The target is an ABM domain-containing protein from Kribbella.

Target sequence: METFEVRIAGFADVDEALAMQETVARVLCPEQEHNGPCEVPWGFSVDGPDQLVLGIYATAEKAASVVEDVRPAVEPREVTLMNGTPGRFDELADQYRIEHPAR

Starting nanobody (both chains numbered sequentially): QVQLVESGGGLVQAGGSLRLSCAASGLTIRYYAVGWFRQAPGKEREFVAAIDIIGHTYYADSVKGRFTISRDNSKNTQYLQMNSLKPEDTAVYYCAAGLRNAYYLPEAYDYWGQGTQVTVSS

The predicted pose of the binder on its target:
Amino acid sequence: METFEVRIAGFADVDEALAMQETVARVLCPEQEHNGPCEVPWGFSVDGPDQLVLGIYATAEKAASVVEDVRPAVEPREVTLMNGTPGRFDELADQYRIEHPAR
Amino acid sequence: QVQLVESGGGLVQAGGSLRLSCAASGLTIRYYAVGWFRQAPGKEREFVAAIDIIGHTYYADSVKGRFTISRDNSKNTQYLQMNSLKPEDTAVYYCAAGLRNAYYLPEAYDYWGQGTQVTVSS
């Protein structure tokens, strides 16, 4: 398992990018109820005024699946899958270990 | 400028309850994961509770069933309801906000409050 970045471009400003987070997070974690680990640890960052970056800790296969699930939810915005940037979302692996202690 | 301000701390007897508030300005709390940490004298800051942007809640094992995190987006404020308080809960409580959903880790949070003291007497 590795860290990946799903980059969503085309926002007019930071506030528009931040407002998209809920839509994206619900794709990853469709349960609307409280407390339970999502299948994939996730987190956000913003790159400049016009990109929302979703960090995920997953297999390469799962990361590709996440991109394909996110893409229709954010149309017409462009979605790009990239390898994780070292130091950017390193904490997601630690979160996975905490949530999966029997593994 | 971003500011998080805790309130609602104080002195309470064991078994009692307190509600902590964390009022935000300079950011829209709806778009951030928000959490509570605590630090007792001579100890490291520890995770207490968090709520993410889609409403999922997370708790340290030591507070599960006793504490409830929530937020009111219309007031730009998050809350920690603390019931069945124990002397071991005595600490300075800090609220935090960030975009990364690694809620156990202080380094995942970008903004921090100044803290509010909670003291639970036996």
């Amino acid at each position: 398992m590795e860290t990946f970045e799903v980059r969503i471009a085309g926002f007019a400003d930071v506030d528009e990018a931040l407002a998209m987070q809920e839509t994206v997070a619900r794709v990853l974690c469709p349960e609307q109820e409280h407390n339970g680990p999502c299948e994939v640890p996730w987190g956000f960052s913003v790159d400049g005024p016009d990109q929302l970056v979703l960090g995920i800790y997953a297999t390469a296969e799962k990361a590709a699946s996440v991109v394909e699930d996110v893409r229709p939810a954010v149309e017409p915005r462009e979605v790009t899958l990239m390898n994780g940037t070292p130091g950017r979302f390193d904490e997601l692996a630690d979160q996975y270990r905490i949530e999966h202690p029997a593994r | 400028q971003v500011q998080l301000v805790e309130s609602g701390g104080g002195l309470v007897q064991a078994g009692g309850s307190l509600r902590l508030s964390c009022a935000a300005s300079g950011l829209t709390i709806r778009y951030y994961a928000v959490g509570w940490f605590r630090q007792a004298p001579g100890k490291e800051r520890e995770f207490v509770a968090a709520i993410d942007i889609i409403g999922h809640t997370y708790y340290a094992d030591s507070v599960k069933g006793r504490f409830t995190i929530s937020r009111d987006n219309s007031k730009n404020t998050q809350y920690l309801q603390m019931n069945s308080l124990k002397p071991e809960d005595t600490a300075v409580y800090y609220c935090a906000a960030g975009l990364r959903n690694a809620y156990y880790l202080p380094e995942a949070y970008d903004y921090w409050g100044q803290g509010t003291q909670v003291t639970v007497s036996s």

All structures and effects on binding described here come from computation, not experiment.

## Step 1: E107→R

In terms of predicted binding, E107→R improves on the starting design. In the binder's CDR3, the glutamate has no stable contact, whereas the arginine lies against target E91 and forms a salt bridge with D94. A positive charge plausibly suits this acidic helix. Although binder H56 and A102 each give up an interaction, the variant becomes the template, the best design so far.

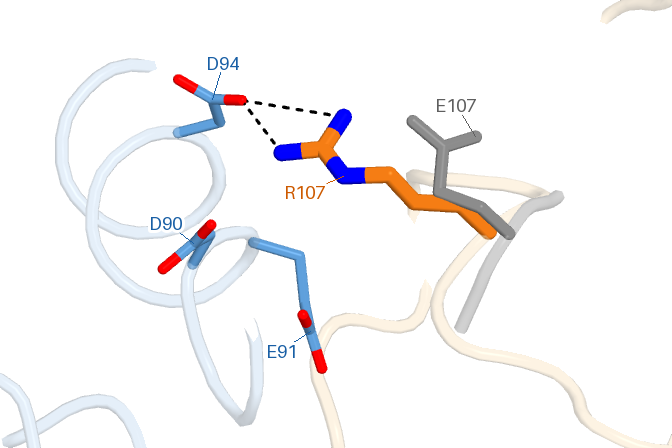
E107→R near target D90, E91 and D94, with the old side chain gray, the new one orange and target residues blue. Dashes in these pictures mark polar contacts in a single prediction; the discussion ignores those that don't recur across predictions.

## Step 2: Y32→H, I54→V, H56→Y, L99→V

Together, these replacements are a large predicted loss for binding. The smaller valines reach less of the target: V54 in CDR2 loses E22, and V99 in CDR3 trades L18 and S45 for Q21. Binder Y56 gains contact with target Q32, while position 32 remains peripheral. Reduced nonpolar coverage may be responsible, but no replacement is isolated. The template stays.

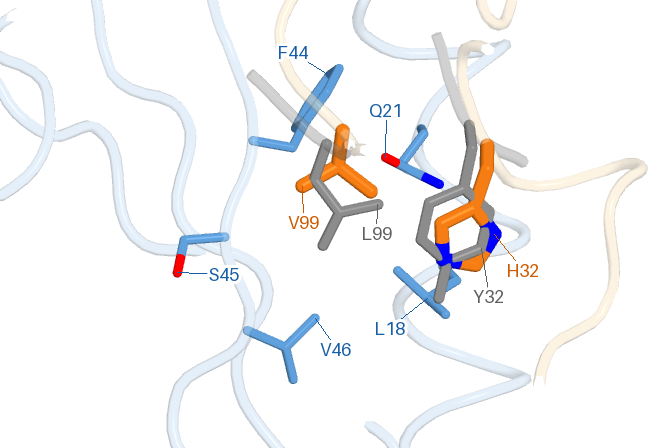
L99→V and Y32→H with target L18, Q21, F44 and S45.

## Step 3: I53→E, R100→K, Y103→F, R107→K

In the model, this set neither helps nor hurts binding, and it is not retained. Binder E53 only grazes the target's Q21, W42 and F44, against which isoleucine rested, and K107 lacks the salt bridge to D94. K100 preserves the salt bridge to target E91 and adds a hydrogen bond to the R88 backbone, while F103 keeps the tyrosine's contacts with Q95. Gains and losses may cancel.

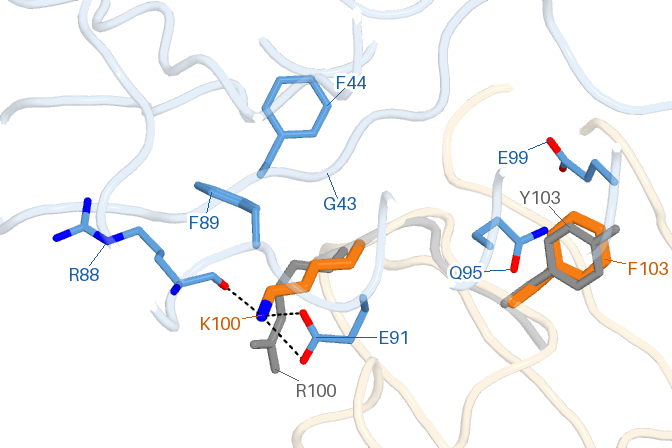
R100→K and Y103→F with target R88, F89, E91 and Q95.

## Step 4: Y103→D, L105→N

This CDR3 change is predicted to hurt binding badly and is discarded. Binder L105 spans target E91, D94 and I98, but asparagine reaches only E91. D103 loses the backbone hydrogen bond to target Q95, and neighboring N101 and A102 also lose interactions. Small polar residues, one negatively charged, probably make poor substitutes for bulky side chains along this acidic helix.

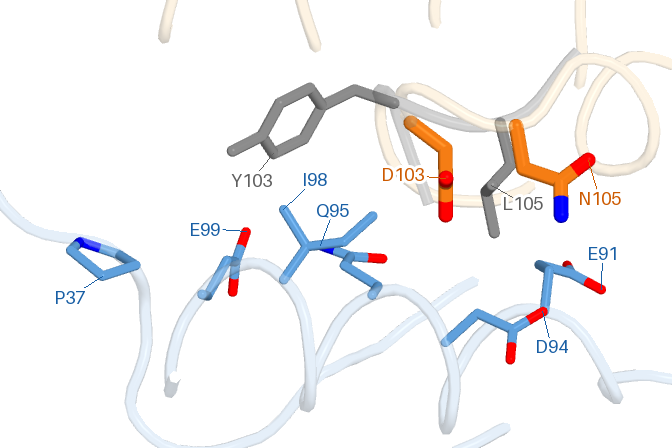
L105→N and Y103→D with target E91, D94, Q95 and I98.

## Step 5: N101→R, A102→S

These replacements bring a large computed impairment, leaving the template unchanged. Locally little suffers: binder R101 retains the backbone pairing with target W42, and S102 adds a hydrogen bond to Q95. Elsewhere, binder I53 loses W42 and Y103 loses its backbone bond to Q95. The larger residues may unsettle the fit of CDR3, though their effects cannot be separated.

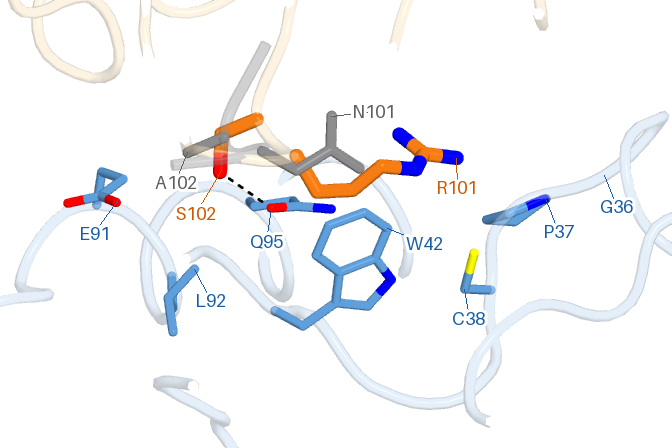
N101→R and A102→S with target W42, E91 and Q95.

## Step 6: Y31→F

The Y31→F variant is predicted to bind about as strongly as the template, which is kept. Either ring at this CDR1 position rests on L18 and A19 of a target helix, and the backbone hydrogen bond to Q21 persists. The tyrosine hydroxyl therefore appears dispensable.

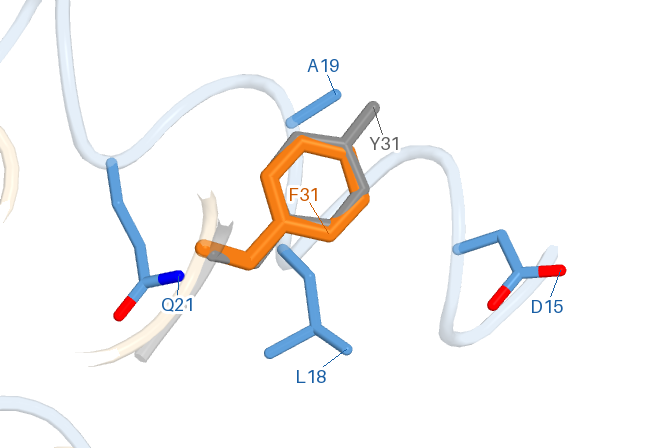
Y31→F with target L18, A19 and Q21.

## Step 7: L99→F, Y104→I

In terms of modelled binding, this pair falls behind the template and is dropped. Binder F99 keeps target L18 and the backbone pairing with F44 but loses S45. I104 reproduces the tyrosine's contacts with target Q95 and I98. Phenylalanine may fit less well than leucine beside the target strand, although the contacts change little.

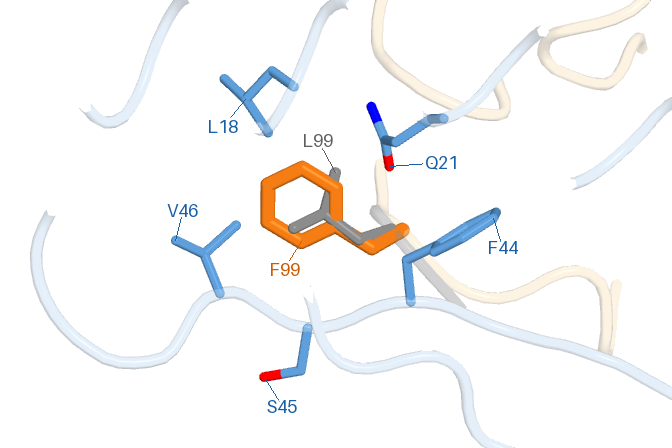
L99→F with target L18, F44 and S45.

## Step 8: Y32→W, Y58→T

These replacements are a predicted loss for binding, so the template stands. In CDR1, residue 32 only brushes target L18 as either aromatic, and in CDR2, residue 58 has no lasting contact before or after. The contacts do not explain the decline.

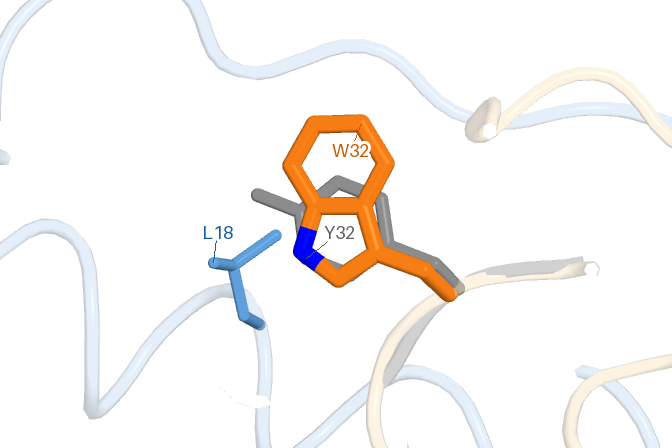
Y32→W with target L18.

## Step 9: L99→F, R107→T

By computation, this pair hurts binding severely and is not kept. Binder F99 again loses target S45. The short, uncharged T107 forfeits the salt bridge to D94 and scarcely reaches E91, while binder Y103 loses its backbone bond to Q95. The drop exceeds that in step 7, which also contains F99, suggesting that removing the arginine adds to the cost.

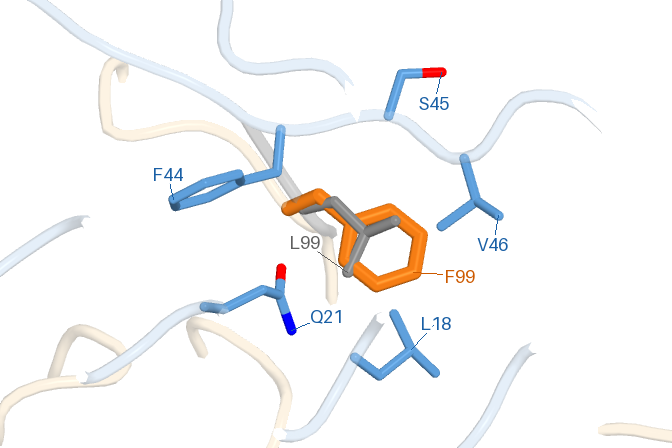
L99→F with target L18, F44 and S45.

## Step 10: Y104→R, L105→P

This change is expected to hurt binding greatly and is set aside. Binder R104 maintains contact with target Q95 and I98, but P105 loses D94 and I98, as asparagine did. Proline also restricts the backbone and could distort CDR3. New contacts from binder H56 and A102 evidently do not compensate.

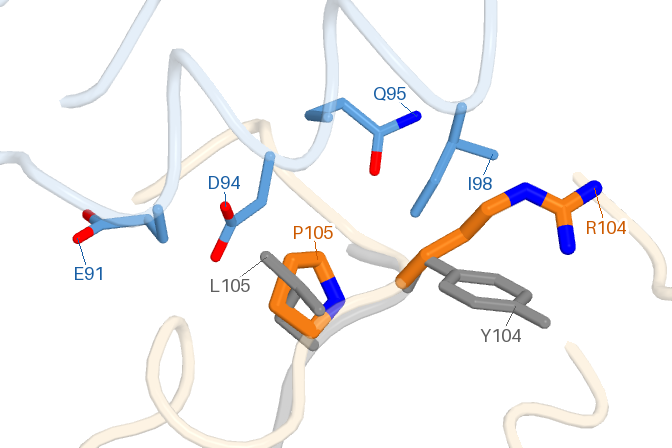
L105→P and Y104→R with target E91, D94, Q95 and I98.

## Step 11: Y31→H, R100→S

This pair gives a predicted improvement and becomes the template. Binder H31 preserves the tyrosine's contacts. S100 gives up the arginine's contacts with target G43, F89 and E91, salt bridge included, and instead hydrogen-bonds to the W42 backbone. Binder N101 also adds a bond to that backbone, R107 bonds to the D90 backbone, and H56 regains H34, although I53 loses F44. A small residue at 100 may let CDR3 settle more closely, but H31 could also contribute.

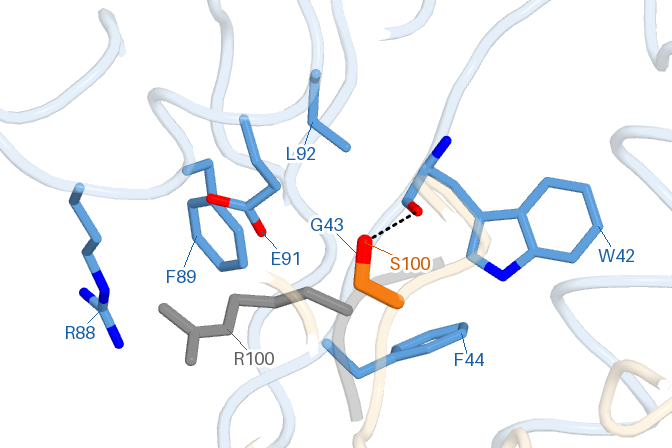
R100→S with target W42, G43, F89 and E91.

## Step 12: I54→V, T57→N, A102→L, Y104→L

The variant is predicted to bind far less strongly than the template and is abandoned. Of target E22, A25, R26 and C29, binder V54 retains only R26, and nearby H56 loses its hydrogen bond to the E31 backbone. N57 loses a marginal contact with target H34. In CDR3, L102 adds target L92, but L104 disengages from Q95 and I98. Both loops appear loosened, with no single replacement identifiable as the cause.

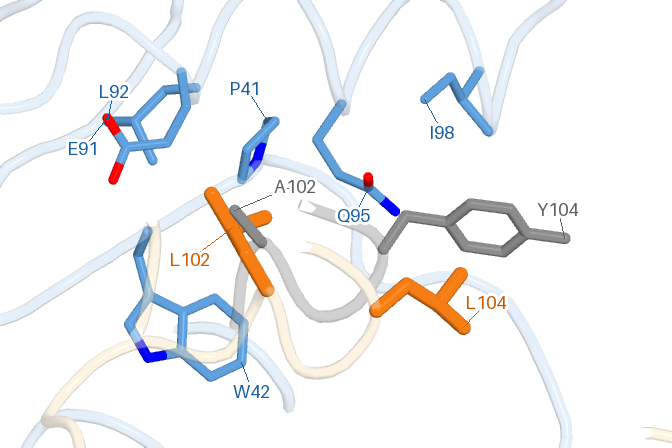
A102→L and Y104→L with target E91, L92, Q95 and I98.

## Step 13: A33→T

In terms of computed binding, A33→T is neither a gain nor a loss, and the template is unchanged. The CDR1 alanine has no persistent target contact, and threonine only just reaches target W42, apparently too lightly to matter.

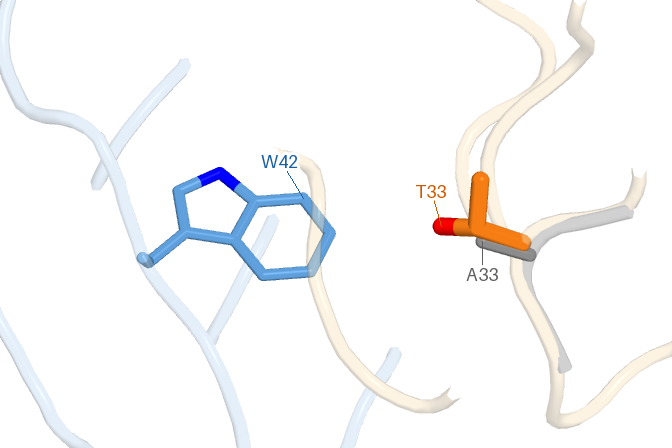
A33→T with target W42.

## Step 14: V34→M, I53→V

These replacements make no appreciable difference to predicted binding and are not carried forward. Binder residue 34 stays out of contact in either form. V53 holds target Q21 but loses A25, and its neighbor I54 loses C29. Position 53 seems to tolerate a shorter branched side chain.

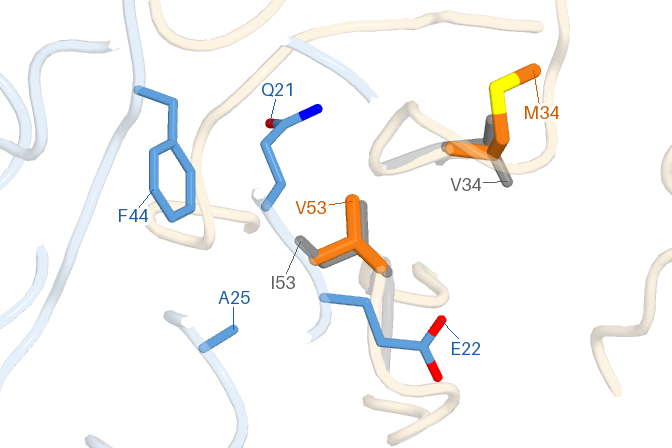
I53→V and V34→M with target Q21 and A25.

## Step 15: Y104→S

In the model, Y104→S neither helps nor hurts binding, so tyrosine remains. Serine loses the nonpolar contact with target I98 but keeps the backbone hydrogen bond to Q95 and adds another bond to that residue. The polar gain may offset the lost ring.

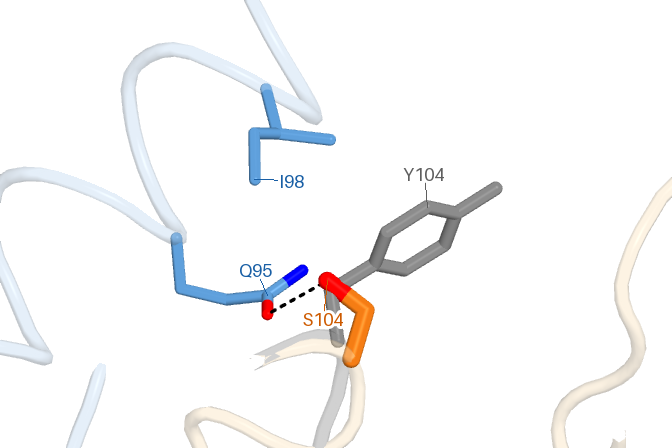
Y104→S with target Q95 and I98.

## Step 16: I53→V, I54→L, Y104→G, R107→E

This change is predicted to hurt binding substantially and is rejected. Binder V53 and L54 both gain target W42, at the expense of Q21 and A25 for the former and C29 for the latter, and H56 loses its bond to E31. G104 loses target I98 and the hydrogen bond to Q95. E107 replaces the arginine's interactions with a negative charge close to target D94. Repulsion there is a likely contributor, consistent with step 1.

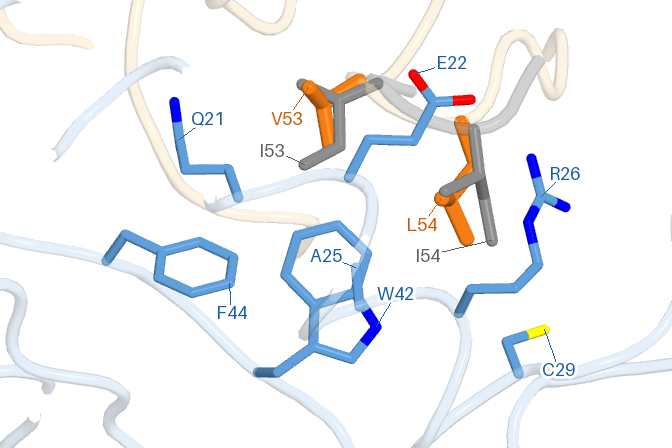
I54→L and I53→V with target Q21, A25, R26, C29 and W42.

## Step 17: R30→S, A33→T, D52→N, I53→V

These replacements yield a computed improvement and form the new template. Binder positions 30 and 33 lack stable contacts before and after, and 52 stays at the fringe of target W42. V53 exchanges target A25 for W42. Binder I54 gains a backbone hydrogen bond to R26 while losing C29, S100 gains E91, and N101 loses its extra bond to W42. A33→T alone and I53→V with V34→M were neutral, so the gain may stem from R30→S, D52→N or the combination.

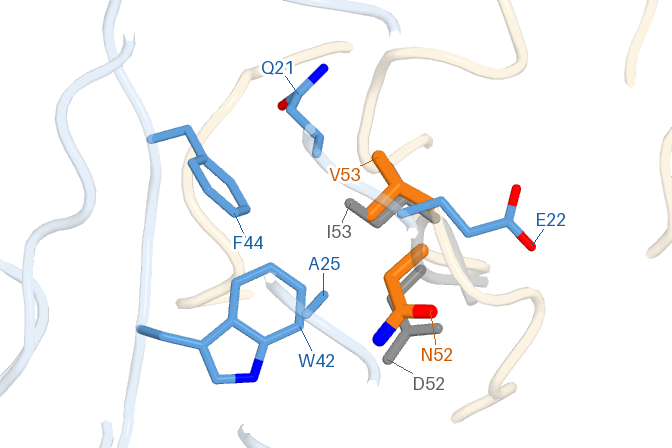
I53→V and D52→N with target Q21, A25 and W42.

## Step 18: A102→P, Y103→Q

This variant is predicted to bind much less strongly than the template and is not adopted. Binder P102 loses target E91, and Q103 only skims Q95, where the tyrosine ring rested. The losses spread along CDR3: S100 releases E91, Y104 loses its backbone bond to Q95, and L105 loses Q95 too. An altered loop shape is a plausible cause.

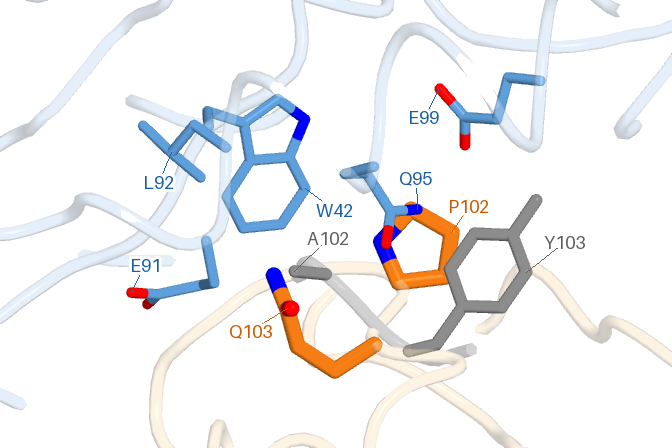
A102→P and Y103→Q with target E91 and Q95.

## Final design

The best design is the template from step 17, carrying R30→S, Y31→H, A33→T, D52→N, I53→V, R100→S and E107→R. Its interface is modelled with confidence, and its predicted binding is far better than that of the starting nanobody.

Final sequence: QVQLVESGGGLVQAGGSLRLSCAASGLTISHYTVGWFRQAPGKEREFVAAINVIGHTYYADSVKGRFTISRDNSKNTQYLQMNSLKPEDTAVYYCAAGLSNAYYLPRAYDYWGQGTQVTVSS

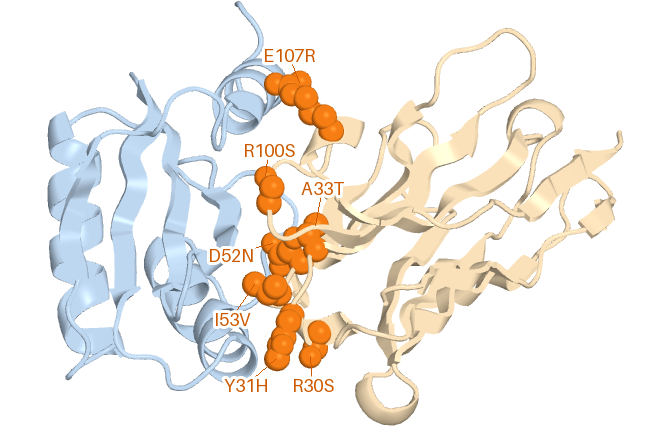
The final complex, with the target pale blue, the binder pale orange and side chains that differ from the start as orange spheres.

## What the predictions favor

Against the target's acidic helix, the predictions favor arginine at binder position 107, engaging D90, E91 and D94; this is the only gain traced to a single replacement. They also favor A102 beside E91 and Q95, an aromatic at 103 over Q95, and leucine at 105 reaching I98. Position 104 accepts tyrosine or serine, both of which keep a backbone bond to Q95.

Along the target strand, binder L99 and N101 pair through their backbones with F44 and W42, and a small serine between them hydrogen-bonds to E91 in the final model. On the helix spanning target L18 to R26, the predictions favor a ring at binder 31, valine or isoleucine at 53, and isoleucine at 54. Binder H56 covers the adjoining loop at C29, E31 and H34.

Negative charge near target D94 is best avoided. So, with less certainty because they appear only in combinations, are proline at binder 102 or 105, nonaromatic polar residues at 103 or 105, larger side chains at 101 or 102, valine at 54, and valine or phenylalanine at 99.